# Fitting a minibinder to a hemerythrin-like protein

How do you cover a surface where oily side chains sit among charged and polar ones, on both helices and loops? Burying the former pays only if polar groups still find partners. That is the problem at this site on a hemerythrin-like metal-binding protein from Rhodopseudomonas. All structures and outcomes here are unverified predictions from a structural model.

Target: MTIVWKASYEIDNGIVDADHKAIIAGINEIRGLLDQEITSAKLIETIRELRALALAHFGREEQLQELLFFANQETHHLEHVQLIAELDQVIDGLSTIADTLPSAARFRLKGFFHRWILGHILTSDLEMQPYLSGAKSPTEGSEV

Starting binder, 93 residues: MKKKKKKKEAEKRFRKALRIARRIIENGELSANDWRIIFRALLRGAPEAGDPEAAKSFRRLRREAEKSPASSEEFARYKRKFFRVESRYLRRQ

Modelled complex:
Amino acid sequence: MTIVWKASYEIDNGIVDADHKAIIAGINEIRGLLDQEITSAKLIETIRELRALALAHFGREEQLQELLFFANQETHHLEHVQLIAELDQVIDGLSTIADTLPSAARFRLKGFFHRWILGHILTSDLEMQPYLSGAKSPTEGSEV
Amino acid sequence: MKKKKKKKEAEKRFRKALRIARRIIENGELSANDWRIIFRALLRGAPEAGDPEAAKSFRRLRREAEKSPASSEEFARYKRKFFRVESRYLRRQ
Repeated sequence: MTIVWKASYEIDNGIVDADHKAIIAGINEIRGLLDQEITSAKLIETIRELRALALAHFGREEQLQELLFFANQETHHLEHVQLIAELDQVIDGLSTIADTLPSAARFRLKGFFHRWILGHILTSDLEMQPYLSGAKSPTEGSEV
Repeated sequence: MKKKKKKKEAEKRFRKALRIARRIIENGELSANDWRIIFRALLRGAPEAGDPEAAKSFRRLRREAEKSPASSEEFARYKRKFFRVESRYLRRQ
């Protein structure tokens, strides 16, 4: 099913939301390709484009989190590392397939990409909203 | 906490905030809301005790960003004023 942007996903109406919309568009493209016969090579190419988009987004998001003194910076960084590693694992697995993907593999990958986006980008990142709106003051770093 | 320790922490936060904001400004196309977020964050990272002149400048820029319609001319002006304030601050360090 196509992921449609919702007002409940809004975080900053700026850099983060623009990146999230671009990533959603990339996920929808991949899931659309998985609805039909597709070569592993074409799918890998499209997943690499998503990977590049996600990596750039995570860099910008981490810069913003650092600027805001976001309390969960380290946890989010580890989640970003894991999300990229998951894409790399999919690419590696697809590289062993010489031609078109079996329908069972396409079905499992659709589920993967659905879960990949929802668990962090559309859910965990909402923790930044109070910092971006100014409703929550950053916790000062302690030298103690 | 002693007054002197609070001032030192404010200066540390401001220096860090300036460095990060510079990277964000150089690396992306910023919307009106991005500029509002950046100026708000700079004020929180650098209260008056750290650098009152920089705080005054960013307070004015935040008010402008919150009230002005978005335009490329306004964004170019915000970028120029950010770098001017940053350069003046770093020369004093």

Every change is in the binder. Each mutant is compared with the working design, the best found up to that point.

## 1. A41L

Q: Is A41L tolerated without loss of affinity?

A: No, predicted affinity is lost. A41, in helix 2, rests against target L67. With leucine, the model cannot place the binder reliably, suggesting little spare room here.

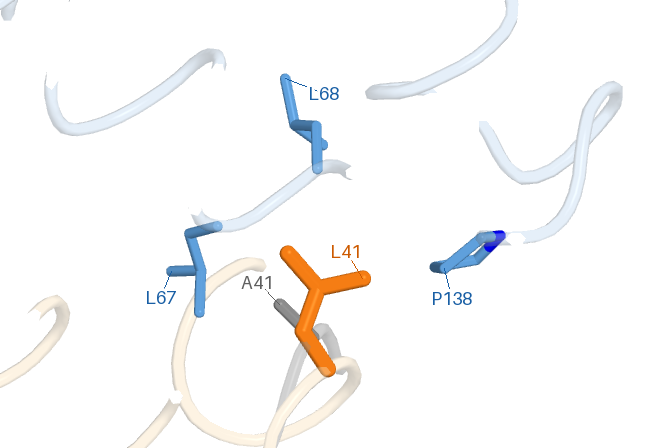
A41L beside target L67, L68 and P138, with the old side chain gray, the new one orange and target residues blue. Only one of the repeated predictions is pictured each time, with dashes for its possible hydrogen bonds; the text counts only contacts that most of the models share.

## 2. D34T

Q: Is D34T a help, a hindrance, or neither?

A: Neither, by prediction, so aspartate stays. D34, in helix 2, touches target G14 and I15 and hydrogen-bonds to the I15 backbone, but lies near the like-charged target D12. Threonine keeps the bond and removes that charge, while losing the packing here and at binder I24 and R44 against target L67 and P138. These effects may cancel.

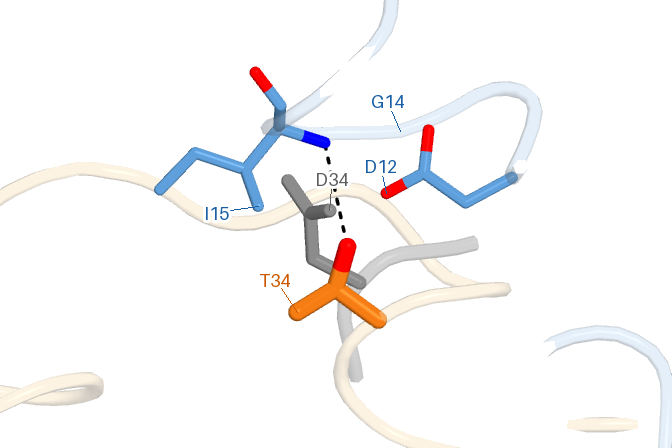
D34T with target D12, G14 and I15.

## 3. D34I

Q: How does D34I affect the bound state?

A: The modelled bound state is greatly destabilised, and no dependable arrangement emerges. Isoleucine branches like threonine, but is larger and cannot hydrogen-bond through its side chain, which may matter beside the target's I15 backbone.

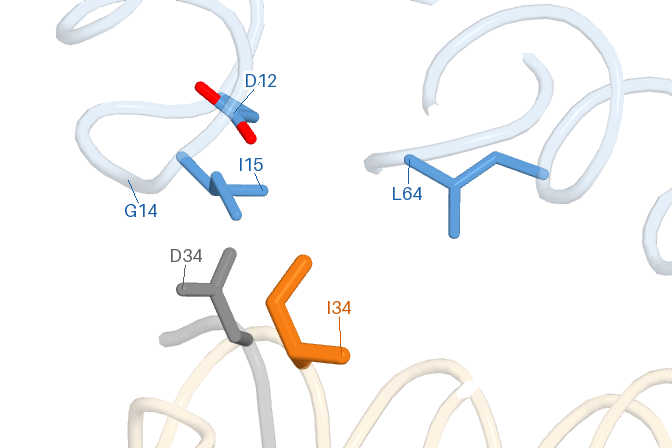
D34I with target D12, G14, I15 and L64.

## 4. R13Q and I24V

Q: Before we order R13Q with I24V, does the pair hurt binding?

A: Yes, predicted binding suffers. In helix 1, R13 lies against target F69, whereas glutamine finds no lasting partner. I24 reaches target Q63, L64 and L67; the shorter valine keeps only Q63. Binder L30 also leaves target I15. Either change could be responsible.

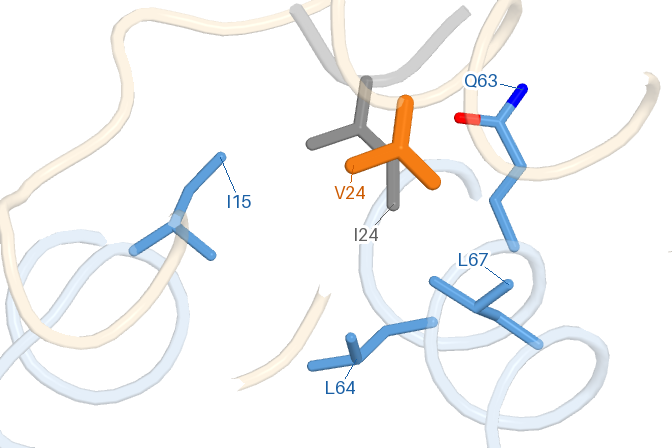
I24V with target I15, Q63, L64 and L67.

## 5. D34Q

Q: Does D34Q cost us anything?

A: Yes, much of the predicted binding, and the binder's placement becomes uncertain. Glutamine is polar, but may be too long to reproduce aspartate's bond to the target's I15 backbone.

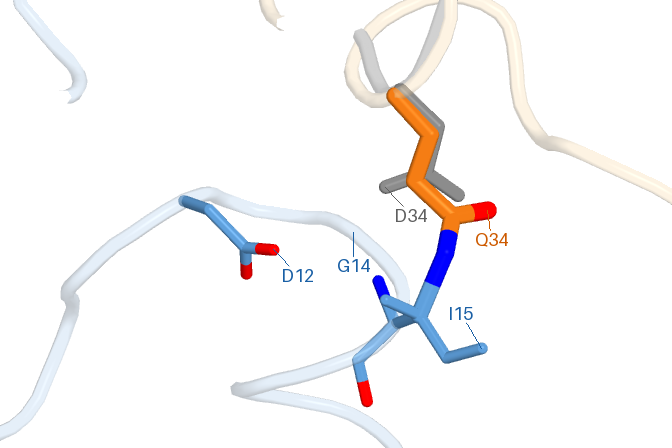
D34Q with target D12, G14 and I15.

## 6. N27S

Q: What does N27S do to the interaction?

A: Nothing notable in the model, so N27 stays. This helix 1 residue grazes target Q63, and serine grazes target R60 instead. Binder S31 gains a hydrogen bond to the target's N13 backbone while I24 loses target L67, perhaps an even trade.

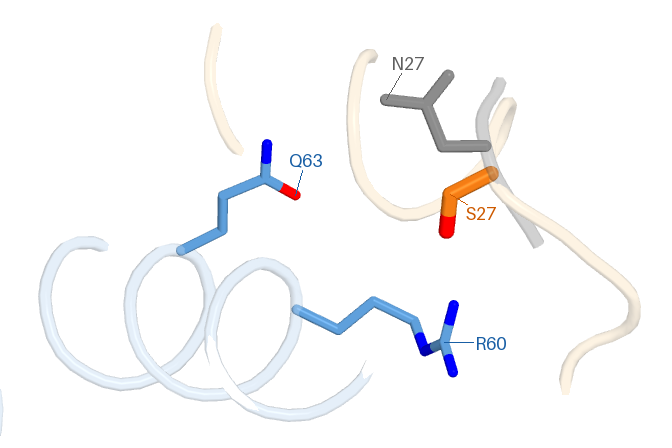
N27S with target R60 and Q63.

## 7. A17I

Q: Is A17I tolerated?

A: Yes, with predicted affinity about unchanged. A17, in helix 1, only brushes target L67. Isoleucine makes a hydrophobic contact with target F69, but binder K16 loses its packing and salt bridge with target E66, possibly offsetting the gain. We keep alanine.

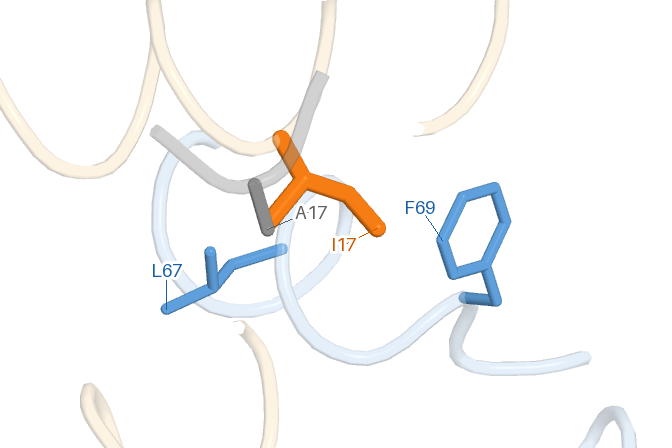
A17I with target L67 and F69.

## 8. R13W and I24E

Q: What is the verdict on R13W with I24E?

A: A severe hindrance to predicted binding, with no trustworthy docking. Tryptophan adds bulk where R13 meets target F69, and glutamate brings charge where I24 meets target L64 and L67. Both are plausible culprits, and this mutant cannot separate them.

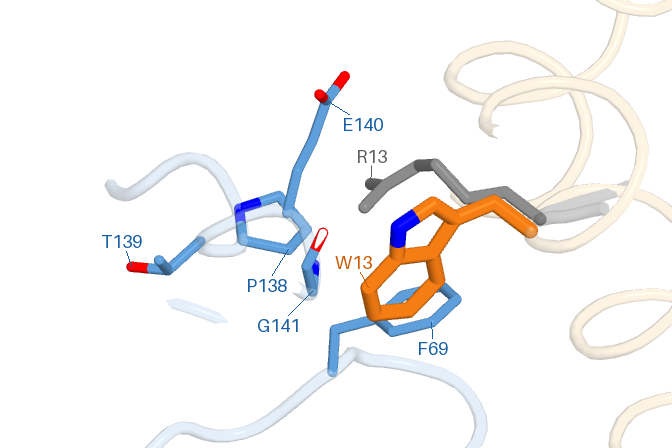
R13W, laid onto the earlier design's pose, with target F69, P138, T139, E140 and G141.

## 9. A41Y

Q: How would you characterise the impact of A41Y?

A: The computed bound state is strongly destabilised. As with leucine, the binder finds no convincing position. Tyrosine is larger still, supporting the inference that the space beside target L67 suits a small residue.

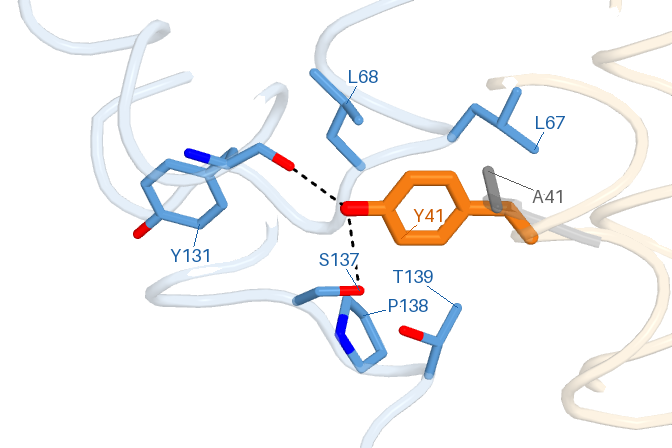
A41Y with target L67, L68, Y131, S137, P138 and T139.

## 10. E9Y

Q: Before E9Y goes on the order sheet, does it hurt binding?

A: No, it is predicted to be essentially neutral. Neither glutamate nor tyrosine at this helix 1 position engages the target consistently, so E9 remains.

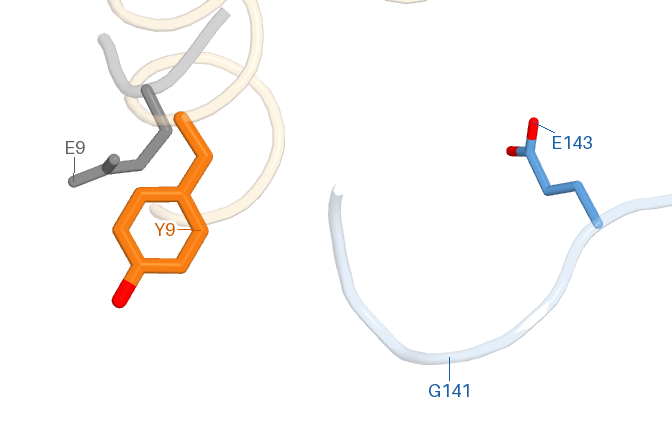
E9Y with target G141 and E143.

## 11. G28Q

Q: Is there a binding cost to G28Q?

A: No, it gains predicted binding and joins the working design. G28, in the loop after helix 1, has no stable target contact. Glutamine reaches target I15, probably covering more of that hydrophobic side chain.

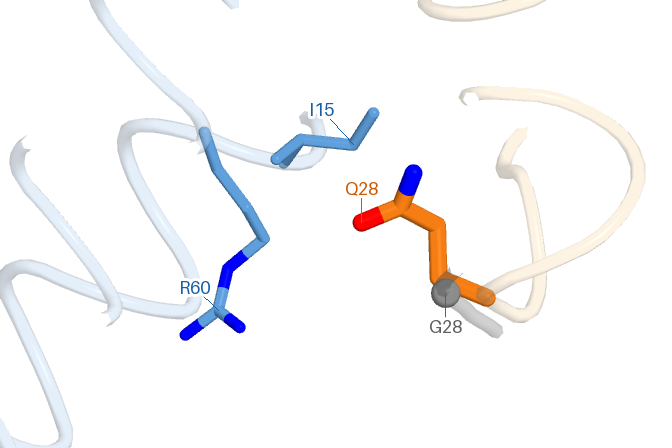
G28Q with target I15 and R60.

## 12. D34Y

Q: What happens to the interaction with D34Y?

A: It loosens sharply in the model. Tyrosine still touches target I15, but the backbone hydrogen bond and the contact with target G14 disappear, and binder L30 loses I15. Across all four replacements, position 34 appears to need a short, polar side chain.

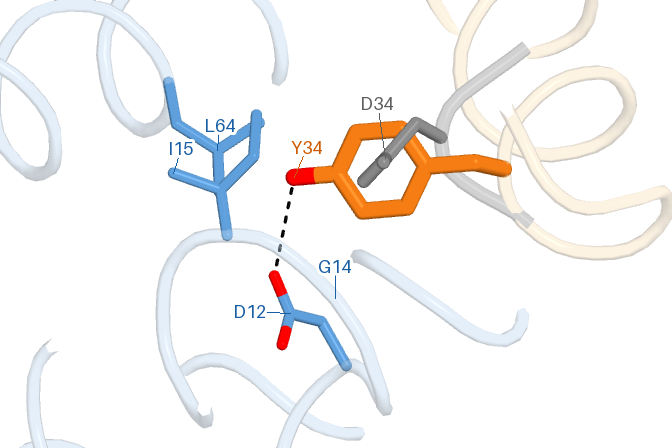
D34Y with target D12, G14, I15 and L64.

## 13. S31N

Q: Can we make S31N without losing affinity?

A: Yes, and predicted affinity even improves, so we keep it. Loop residue S31 skims target N13 and G14, whereas asparagine hydrogen-bonds to the N13 backbone. Binder N33 also switches its bond from the target's D12 backbone to that of N13. Together they may anchor this target loop better.

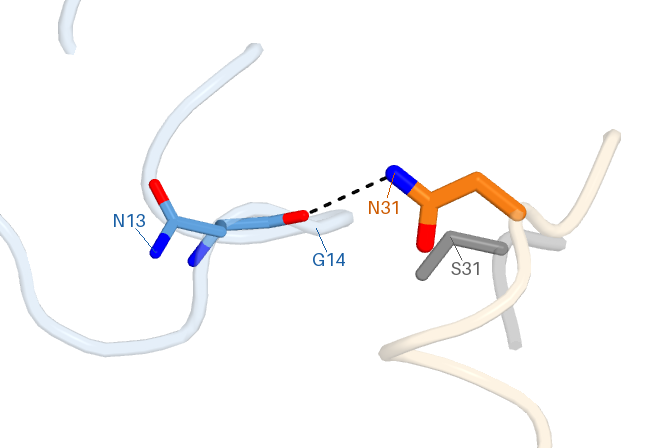
S31N with target N13 and G14.

## 14. I24T

Q: Does I24T help, hinder, or neither?

A: It hinders predicted binding. In the working design, I24 sits against target Q63; threonine loses this and only grazes target I15. Being smaller and more polar, it probably fills the space less well. This time position 24 alone accounts for the loss.

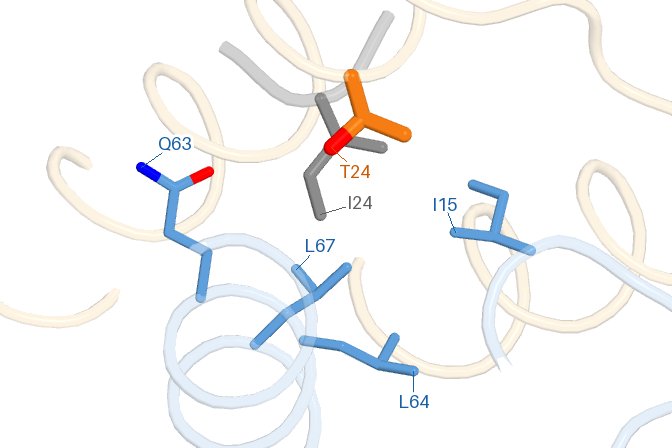
I24T with target I15, Q63, L64 and L67.

## 15. I20V and E64L

Q: How do I20V and E64L together affect the bound state?

A: The modelled bound state is stabilised, and both enter the working design. In helix 1, valine keeps I20's contacts with target E66 and L67 but gives up Q63, and binder K16 loses its salt bridge to E66. Binder position 64, in helix 3, has no persistent target contact before or after. The contacts do not explain the gain, and neither change can be credited alone.

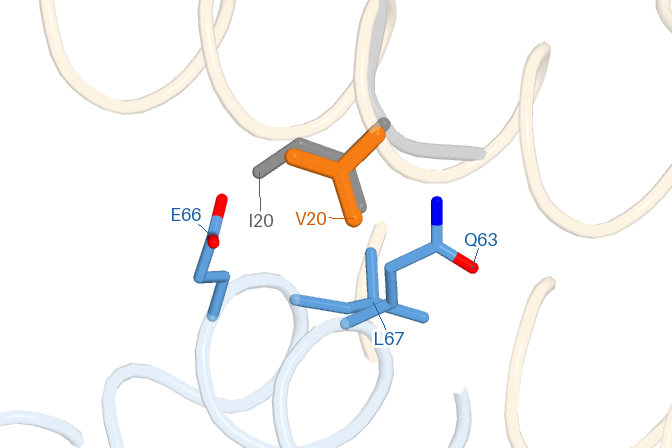
I20V with target Q63, E66 and L67.

## 16. R22G and R36A

Q: Would ordering R22G with R36A hurt binding?

A: No, the prediction is essentially neutral. Neither position, in helices 1 and 2 respectively, holds a target contact before or after. The working design keeps both arginines.

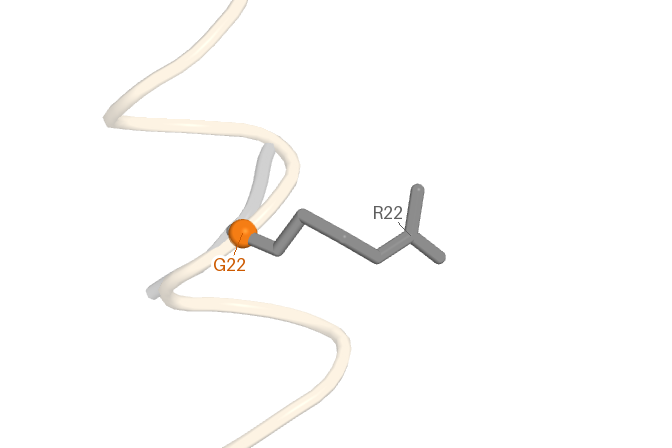
R22G, with no target residue close enough to be drawn.

## What this target wants

The best design carries I20V, G28Q, S31N and E64L. It is predicted to bind far better than the start, with a confidently modelled interface.

Final binder: MKKKKKKKEAEKRFRKALRVARRIIENQELNANDWRIIFRALLRGAPEAGDPEAAKSFRRLRRLAEKSPASSEEFARYKRKFFRVESRYLRRQ

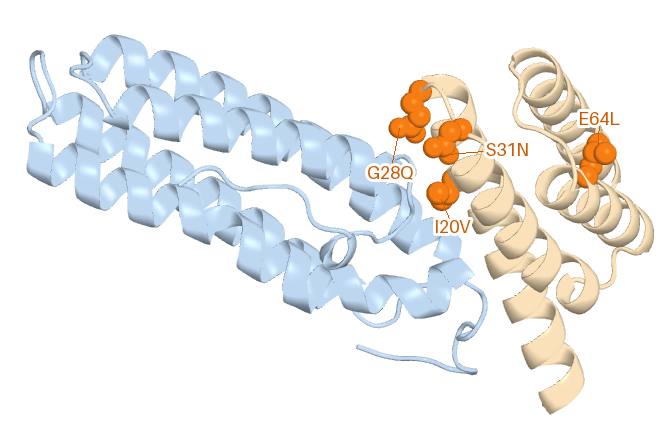
The final complex, with the target pale blue, the binder pale orange and side chains that differ from the start as orange spheres.

The predictions favor hydrophobic cover for the target's helical patch around L67: valine at binder position 20, isoleucine at 24 and a small alanine at 41. Alongside, binder R13 and K16 lie against target F69. Binder I37 and R40 hold target L132 through packing and a backbone hydrogen bond, respectively, while R44 meets target S137.

Along the target's D12 to I15 stretch, they favor short polar side chains that bond to backbone: binder N31, N33 and D34, with threonine tolerated at 34. Binder Q28 and L30 cover target I15, and Q28 also reaches target R60.

They argue against bulk at 41, long or hydrophobic side chains at 34, and a smaller, polar residue at 24. Removing a like charge or adding an oily contact may bring no predicted gain if neighbouring contacts are lost.